# Case Study: A Three-Helix Minibinder on an Excisionase-Family Protein

The target is an excisionase family DNA-binding protein from Coriobacteriales, and the binder is an 87-residue minibinder.

Target sequence: MTYQEEIRKEVVHMVPDELNSRALAFAVAAGLPPQMAYTVSQTAKYTGLNKQTLYREHDAGRLAFVMPNGNTKGYRIKVDEVDRWMKEN

Starting binder sequence: SNAQQTKNWNFATLDKLKNAFNKYKNFIDKHGTEEDKKKLAKPFSDFEKIHSKILSKVKTAKPKEAAEILLELNDLSQDLKAIVAMS

The predicted pose of the binder on its target:
Amino acid sequence: MTYQEEIRKEVVHMVPDELNSRALAFAVAAGLPPQMAYTVSQTAKYTGLNKQTLYREHDAGRLAFVMPNGNTKGYRIKVDEVDRWMKEN
Amino acid sequence: SNAQQTKNWNFATLDKLKNAFNKYKNFIDKHGTEEDKKKLAKPFSDFEKIHSKILSKVKTAKPKEAAEILLELNDLSQDLKAIVAMS
């Protein structure tokens, strides 16, 4: 890999991945601060989906949840996972 | 507050984009061909103008403008990626 290719990759890597997220834009439009992941309740609000739908998609293995501090406040859904899910469903 | 957290995030994100841009511009200034420097002169200038415009908006933004600013940050990041791809 050339020095020029290394610099290109470093520069692109400096850009926050979530900046390109449609889900992030919807969340901010709904009045939420920009975050990498939102609670299931917050995700329901910014997507317009029912929480039941989100849990069903999770149970089916189609929508991944995360727990950012272990089991401290329940599940979160990353904005890039919402974006992926919205494209495939 | 959510509004202040969003403003802080927008400032930080804009700063990250400027730092990434400066890194690439410095690379081109030091190591770029004359062809690259000519090709990138306008894109570099446009990036700096748009960055300055967004910075001014973030400083004065009302909460209702937050989503618009985020979309402008997205567009600016795409401009940076296009600049990188041009060379």
């Amino acid at each position: 890999m050339t020095y020029q290719e290394e610099i290109r990759k470093e520069v692109v890597h400096m850009v926050p991945d979530e900046l390109n997220s449609r889900a992030l834009a919807f969340a901010v439009a709904a009045g939420l601060p920009p975050q990498m992941a939102y609670t299931v309740s917050q995700t329901a609000k910014y997507t317009g989906l029912n929480k039941q739908t989100l849990y069903r998609e999770h149970d089916a293995g189609r929508l991944a949840f995360v727990m950012p501090n272990g089991n401290t406040k329940g599940y979160r859904i990353k904005v890039d996972e919402v974006d992926r899910w919205m494209k495939e469903n | 507050s959510n509004a202040q957290q969003t403003k802080n995030w927008n400032f930080a994100t804009l700063d990250k984009l400027k730092n990434a841009f400066n890194k690439y511009k410095n690379f081109i200034d030091k190591h770029g061909t004359e062809e690259d420097k000519k090709k990138l002169a306008k894109p570099f200038s446009d990036f700096e103008k748009i960055h300055s415009k967004i910075l001014s908006k973030v400083k004065t933004a009302k909460p209702k403008e937050a989503a618009e600013i985020l979309l402008e940050l997205n567009d600016l990041s795409q401009d940076l990626k296009a600049i990188v791809a041009m060379s």

Every structure and every statement about binding below is computed, not measured at the bench.

## L70→F

The starting design is the first lead. Its L70, on binder helix 3, packs against target residues L24 and A25. This substitution exchanges a branched aliphatic side chain for a flat aromatic ring. The mutant is predicted to show binding on par with the current lead, which stays in place. F70 reaches more of the target, touching L19, L24, V28 and P34, and binder K81 now meets V15. The likely reason for the lack of gain is that leucine already fills this greasy patch well enough.

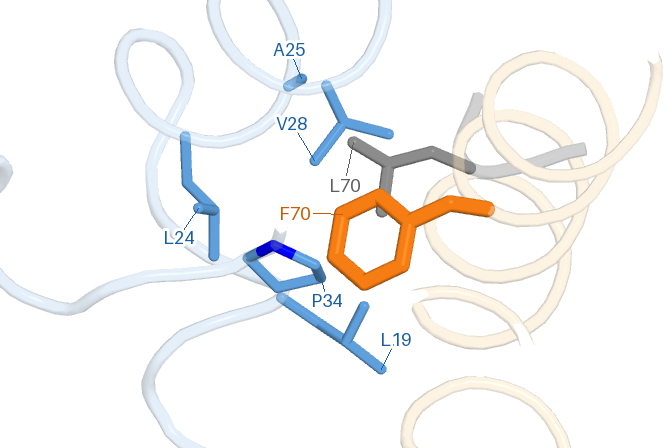
The L70→F substitution near target residues L19, L24, A25, V28 and P34, with the old side chain in gray, the new one in orange and the target in blue. Only one of the repeated predictions is pictured each time, with dashes for its possible hydrogen bonds; the text counts only contacts that most of the models share.

## T13→I with L73→I

Binder T13, on helix 1, packs on target L19, and binder L73, on helix 3, only grazes the same residue. Both become isoleucine in one mutant. According to the structural model, the pair decreases binding to the target, so the lead is unchanged. I13 keeps its contact with L19, but I73 has no lasting one. Binder K16 also loses P16, and the N74 side chain loses its hydrogen bond to the backbone of L19. Those losses may explain the predicted decline, though the two substitutions cannot be separated.

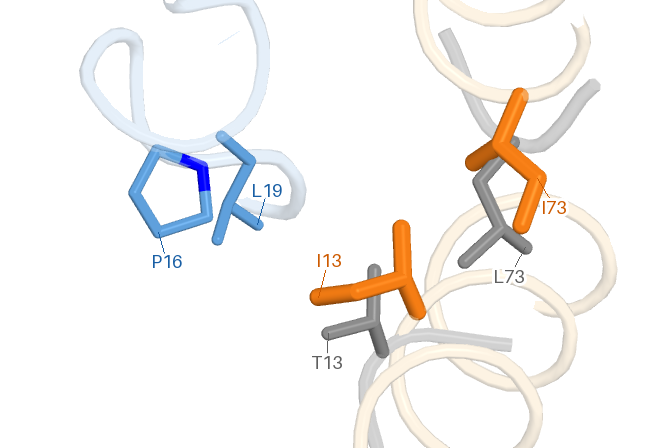
The T13→I and L73→I substitutions near target residues P16 and L19.

## T13→K

Here T13 changes alone, from a short polar side chain to a long, positively charged one. In the lead it touches only L19. For this mutant, the predicted binding affinity improves, and K13 is carried forward. The lysine still packs on L19, adds P16 and E18, and forms a salt bridge with E18. Opposite charges are the plausible cause. The gain comes despite the loss of two contacts elsewhere, N2 with G31 and A67 with A29.

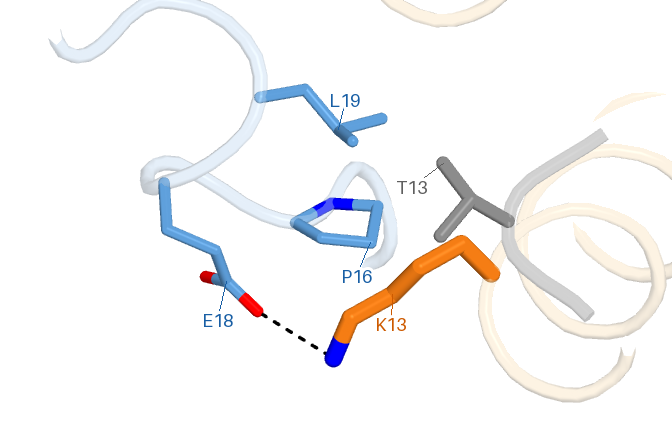
The T13→K substitution near target residues P16, E18 and L19.

## S77→N

S77, on binder helix 3, lightly brushes target residues V15, L19 and N20. Asparagine is larger and can form more hydrogen bonds. The mutant is built from the current lead, and toward the target it is predicted to be the weaker binder, so serine stays. N77 does pack on V15 and N20 and hydrogen-bonds to N20. Meanwhile K13 and L17 both lose P16, and Q5 loses P33. One new polar contact probably does not repay what the larger side chain costs around it.

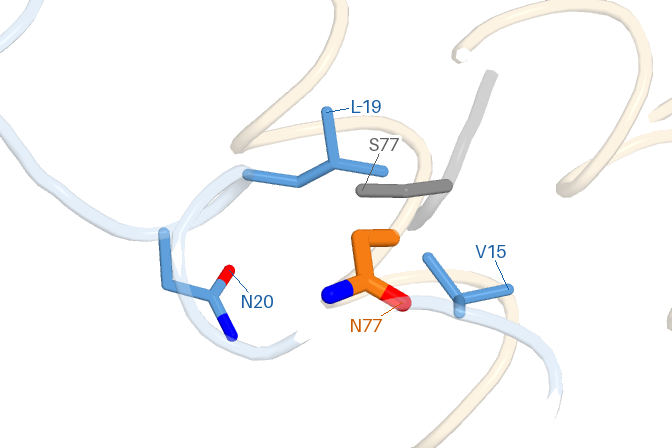
The S77→N substitution near target residues V15, L19 and N20.

## N74→Q

In the lead, the N74 side chain hydrogen-bonds to the backbone of target L19 and packs on L19 and N20. Glutamine keeps the same amide group on a longer chain. Honestly, this mutant looks like a wash in the predictions, and the lead stands. Q74 hydrogen-bonds to the backbone of both L19 and S21 and still packs on N20, while L17 loses P16 and V84 loses V12. The extra reach appears to be offset by these small losses.

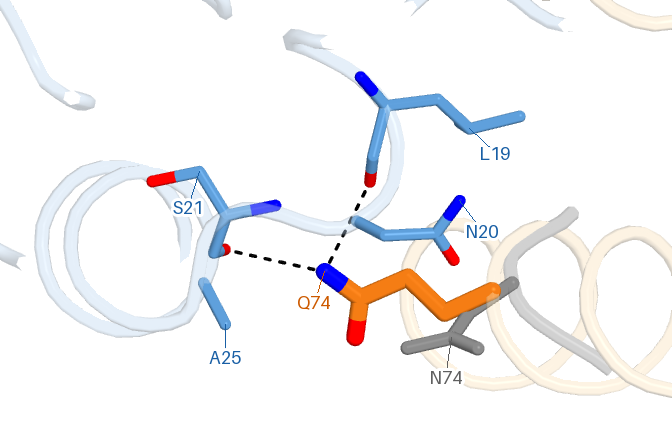
The N74→Q substitution near target residues L19, N20, S21 and A25.

## K13→T with K23→V

Two binder lysines on helix 1 are replaced together. K13 holds the salt bridge with target E18, and K23 forms another with E10 while packing on E10 and V11. In the computed ranking, the double substitution appears to have no effect on binding to the target, and the lead remains. T13 falls back to L19 alone, and V23 packs on V11 and M14. Both salt bridges are gone, so the contacts alone do not explain the tie. Valine's match to two nonpolar residues may compensate, but the pair leaves this unresolved.

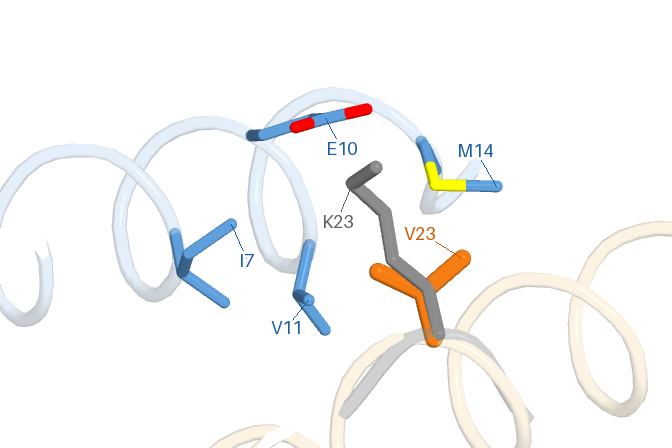
The K23→V substitution near target residues I7, E10, V11 and M14.

## L70→F, on the lysine-13 lead

The earlier substitution returns in a different background. L70 now packs on target L24, A25 and V28. The mutant is predicted to show weaker binding than the current lead, and leucine is kept. F70 holds all three contacts and adds L19, yet binder L17 loses both P16 and L19, and Q5 loses P33. The bulkier ring may gain its own contacts at its neighbors' expense.

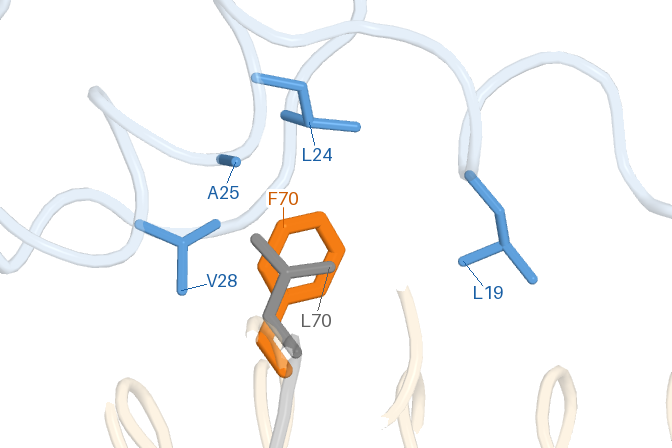
The L70→F substitution near target residues L19, L24, A25 and V28.

## Q5→E

Q5, near the start of binder helix 1, packs on target P33. Glutamate has nearly the same shape but carries a negative charge. According to the structural model, the substitution decreases binding to the target, and glutamine stays. E5 makes no steady contact with the target, and N2 loses P33 as well. A charged group is probably a poor partner for a nonpolar proline.

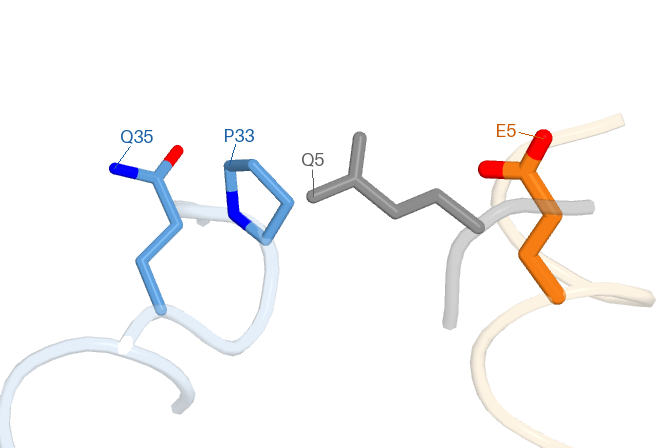
The Q5→E substitution near target residues P33 and Q35.

## Y24→F with D75→N

Y24, on binder helix 1, packs on target V11. D75, on helix 3, touches nothing on the target. The first substitution removes a hydroxyl group, and the second removes a negative charge. For this mutant, the predicted binding affinity improves, and both F24 and N75 enter the lead. F24 keeps its contact with V11, N75 remains clear of the target, and V84 loses V12. A purely nonpolar ring may suit V11 better, but the contacts barely change and the two substitutions were not tested apart.

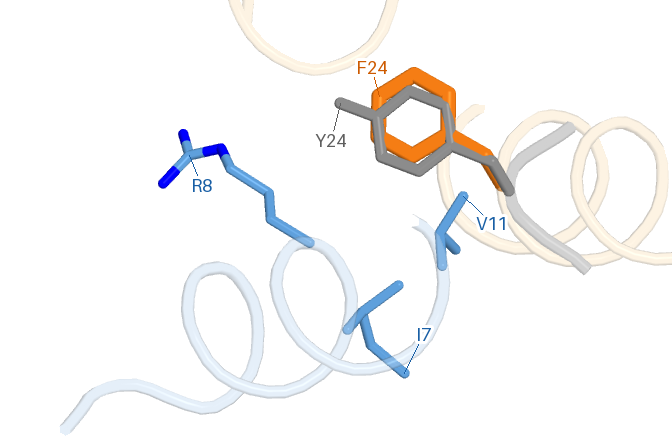
The Y24→F substitution near target residues I7, R8 and V11.

## S77→V

S77 still only skims V15, L19 and N20. Valine replaces its small polar side chain with a bulkier, nonpolar one. The mutant is built from the current lead, and toward the target it is predicted to be by far the weaker binder. Serine stays. The model no longer settles on a reliable placement for the binder, so there are no new contacts to interpret. Extra bulk at a tight spot is one possible cause.

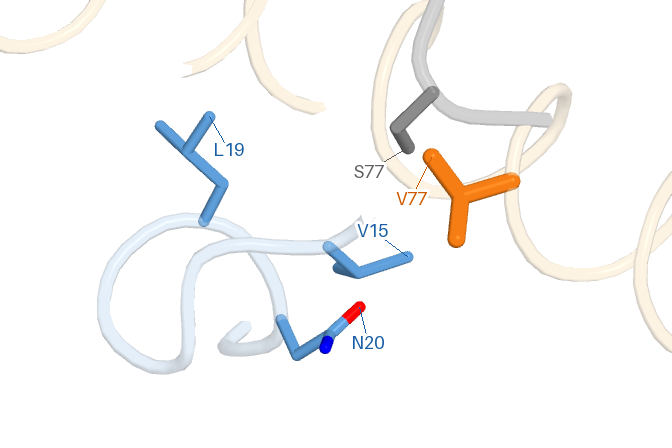
The S77→V substitution near target residues V15, L19 and N20.

## N74→Q, on the phenylalanine-24 lead

N74 now packs on L19 and N20, and the substitution again lengthens the side chain by one carbon. Honestly, this mutant looks like a large step backward in the predictions, and asparagine is retained. No trustworthy binding pose emerges. The same change was neutral in the earlier background, and the contacts do not show why it fares so differently here.

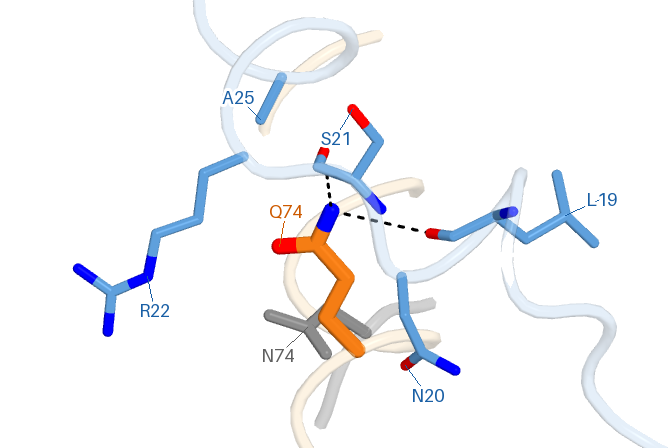
The N74→Q substitution near target residues L19, N20, S21, R22 and A25.

## S77→V with V84→L

Valine at position 77 returns, now joined by a change at V84, which packs on target R8 and V11 from binder helix 3. Leucine is one carbon longer than valine. By prediction, the pair appears to impair binding to the target severely, and the lead is unchanged. Again the model gives no dependable pose. Since S77→V alone had the same result, this mutant says little about position 84.

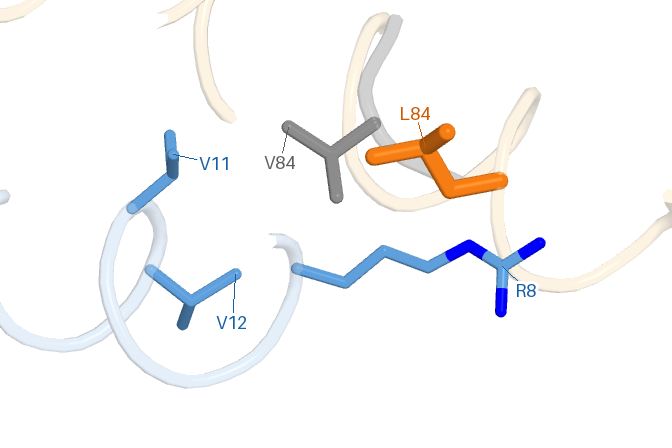
The V84→L substitution, with the mutant laid onto the earlier design's pose, near target residues R8, V11 and V12.

## Q5→N with A20→Q

Q5 packs on P33, and A20, midway along binder helix 1, packs on target M14. One side chain becomes shorter, and the other becomes much larger and polar. The mutant is predicted to show far weaker binding than the current lead, which is kept. The model offers no firm pose. A long polar group in place of a small alanine facing methionine is a plausible culprit, but the pair does not isolate it.

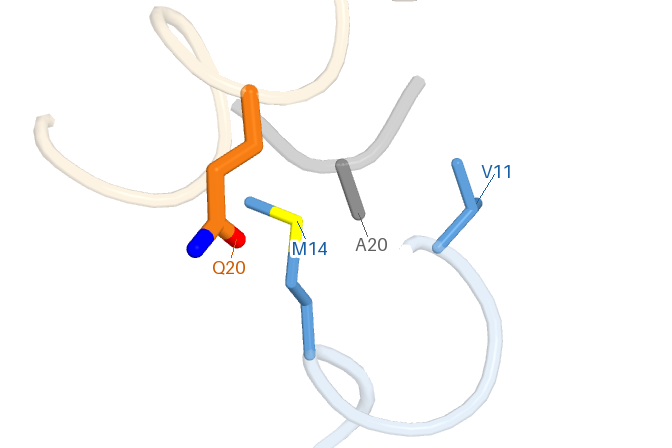
The A20→Q substitution, with the mutant laid onto the earlier design's pose, near target residues V11 and M14.

## L70→F, on the phenylalanine-24 lead

Leucine 70 packs on L24, A25 and V28, and phenylalanine is tried in its place once more. According to the structural model, the substitution sharply decreases binding to the target, so leucine stays. F70 keeps all three contacts and adds L19, while W9 gains E18. Nothing in the contacts accounts for so large a drop; the ring's size may strain the packing in ways they do not show.

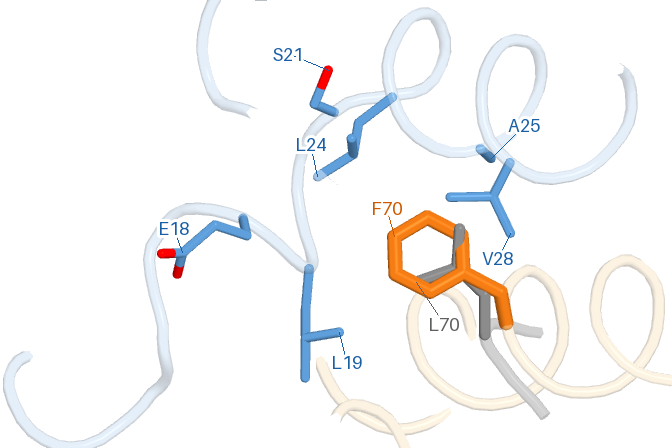
The L70→F substitution near target residues E18, L19, S21, L24, A25 and V28.

## V84→L

Position 84 is now changed alone, with valine packing on R8 and V11. For this mutant, the predicted binding affinity declines steeply, and valine is kept. L84 touches the same two residues, L71 gains A25, and K23 no longer packs on E10. The added length may disturb a close fit, although the contact changes look small beside the outcome.

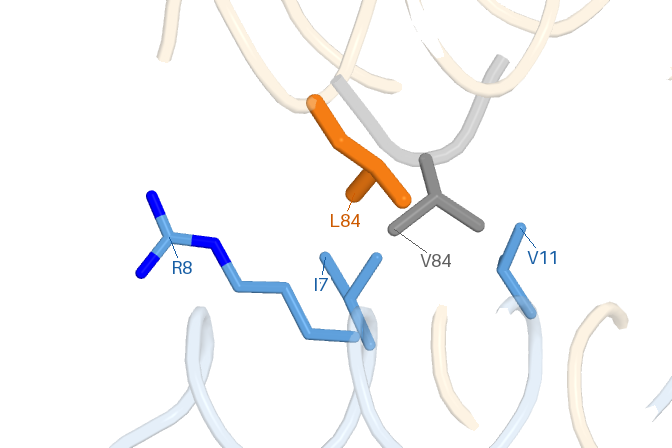
The V84→L substitution, with the old binder laid onto the new pose, near target residues I7, R8 and V11.

## N10→F

N10, on binder helix 1, has no steady contact with the target. The substitution puts a large aromatic ring where a small polar side chain was. The mutant is built from the current lead, and toward the target it is predicted to be the stronger binder, so F10 is carried forward. F10 does not touch the target either. Its neighbor W9 gains E18, while N2 loses P33 and L80 loses V11. Any benefit is presumably indirect, and the contacts do not explain it.

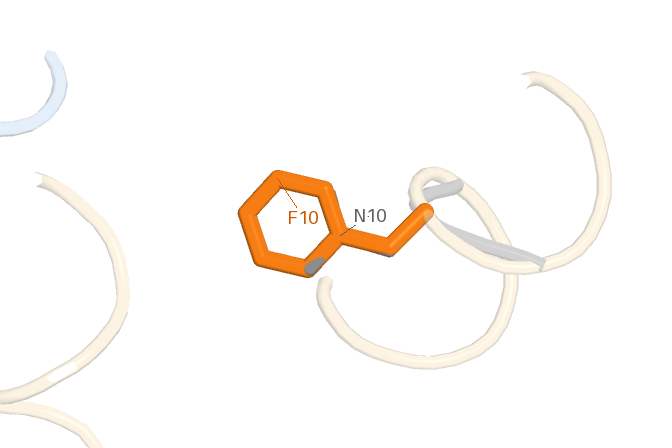
The N10→F substitution, with no target residue close enough to be drawn.

## S77→P

S77 now just grazes V15 and L19. Proline is rigid and lacks the backbone hydrogen that helices normally use. Honestly, this mutant looks like a major step backward in the predictions, and serine remains. The model finds no convincing pose. Proline's tendency to disrupt helices is a likely reason, since position 77 lies within helix 3.

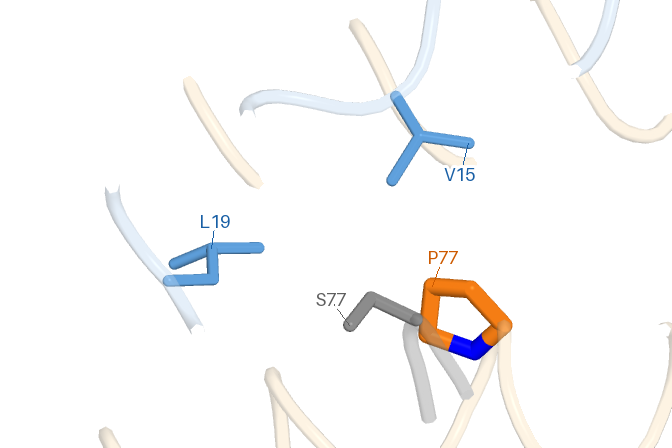
The S77→P substitution, with the mutant laid onto the earlier design's pose, near target residues V15 and L19.

## The final design

The best design overall is the lead that carries T13→K, Y24→F, D75→N and N10→F. It is predicted to bind far more strongly than the starting design, with a confidently modeled interface.

Final binder sequence: SNAQQTKNWFFAKLDKLKNAFNKFKNFIDKHGTEEDKKKLAKPFSDFEKIHSKILSKVKTAKPKEAAEILLELNNLSQDLKAIVAMS

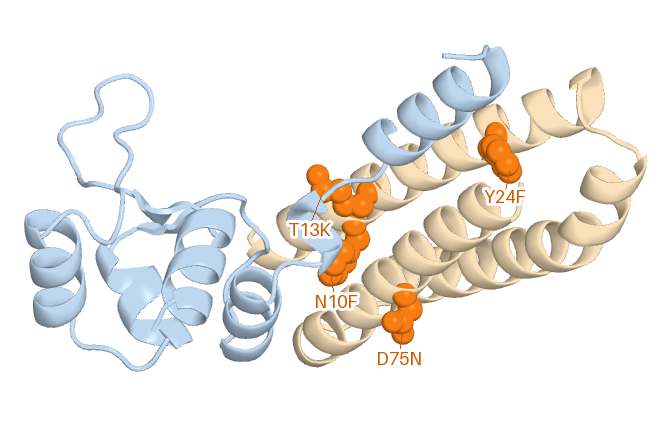
The whole final complex, with the target in pale blue, the binder in pale orange and the side chains that differ from the start shown as orange spheres.

## What this target wants from a binder

The predictions favor a mostly nonpolar face with charge at selected points. On binder helix 1, W9 covers E18, L19, L24 and P34, L17 covers V15, P16 and L19, and F27 sits on Y3, Q4 and I7. Position 24 meets V11 and accepts phenylalanine, though its predicted gain came together with D75→N.

Position 13 favors lysine, which pairs with E18. K23 pairs with E10, yet replacing both lysines at once cost nothing in the computed ranking, so neither salt bridge looks indispensable. Position 5 favors an uncharged glutamine beside P33, and A20 is best left small, though that warning comes from a paired change.

On helix 3, leucine at 70 suits L24, A25 and V28; phenylalanine there ranges from neutral to far worse. Valine at 84 is preferred against R8 and V11. Asparagine at 74 is the safer choice near L19, since glutamine is neutral at best. Position 77 favors serine, as asparagine, valine and proline all lose ground.

The broader lesson is that more contacts do not guarantee stronger predicted binding. The predictions advise against adding bulk where the fit is already close, and N10→F suggests that a residue away from the interface can still matter.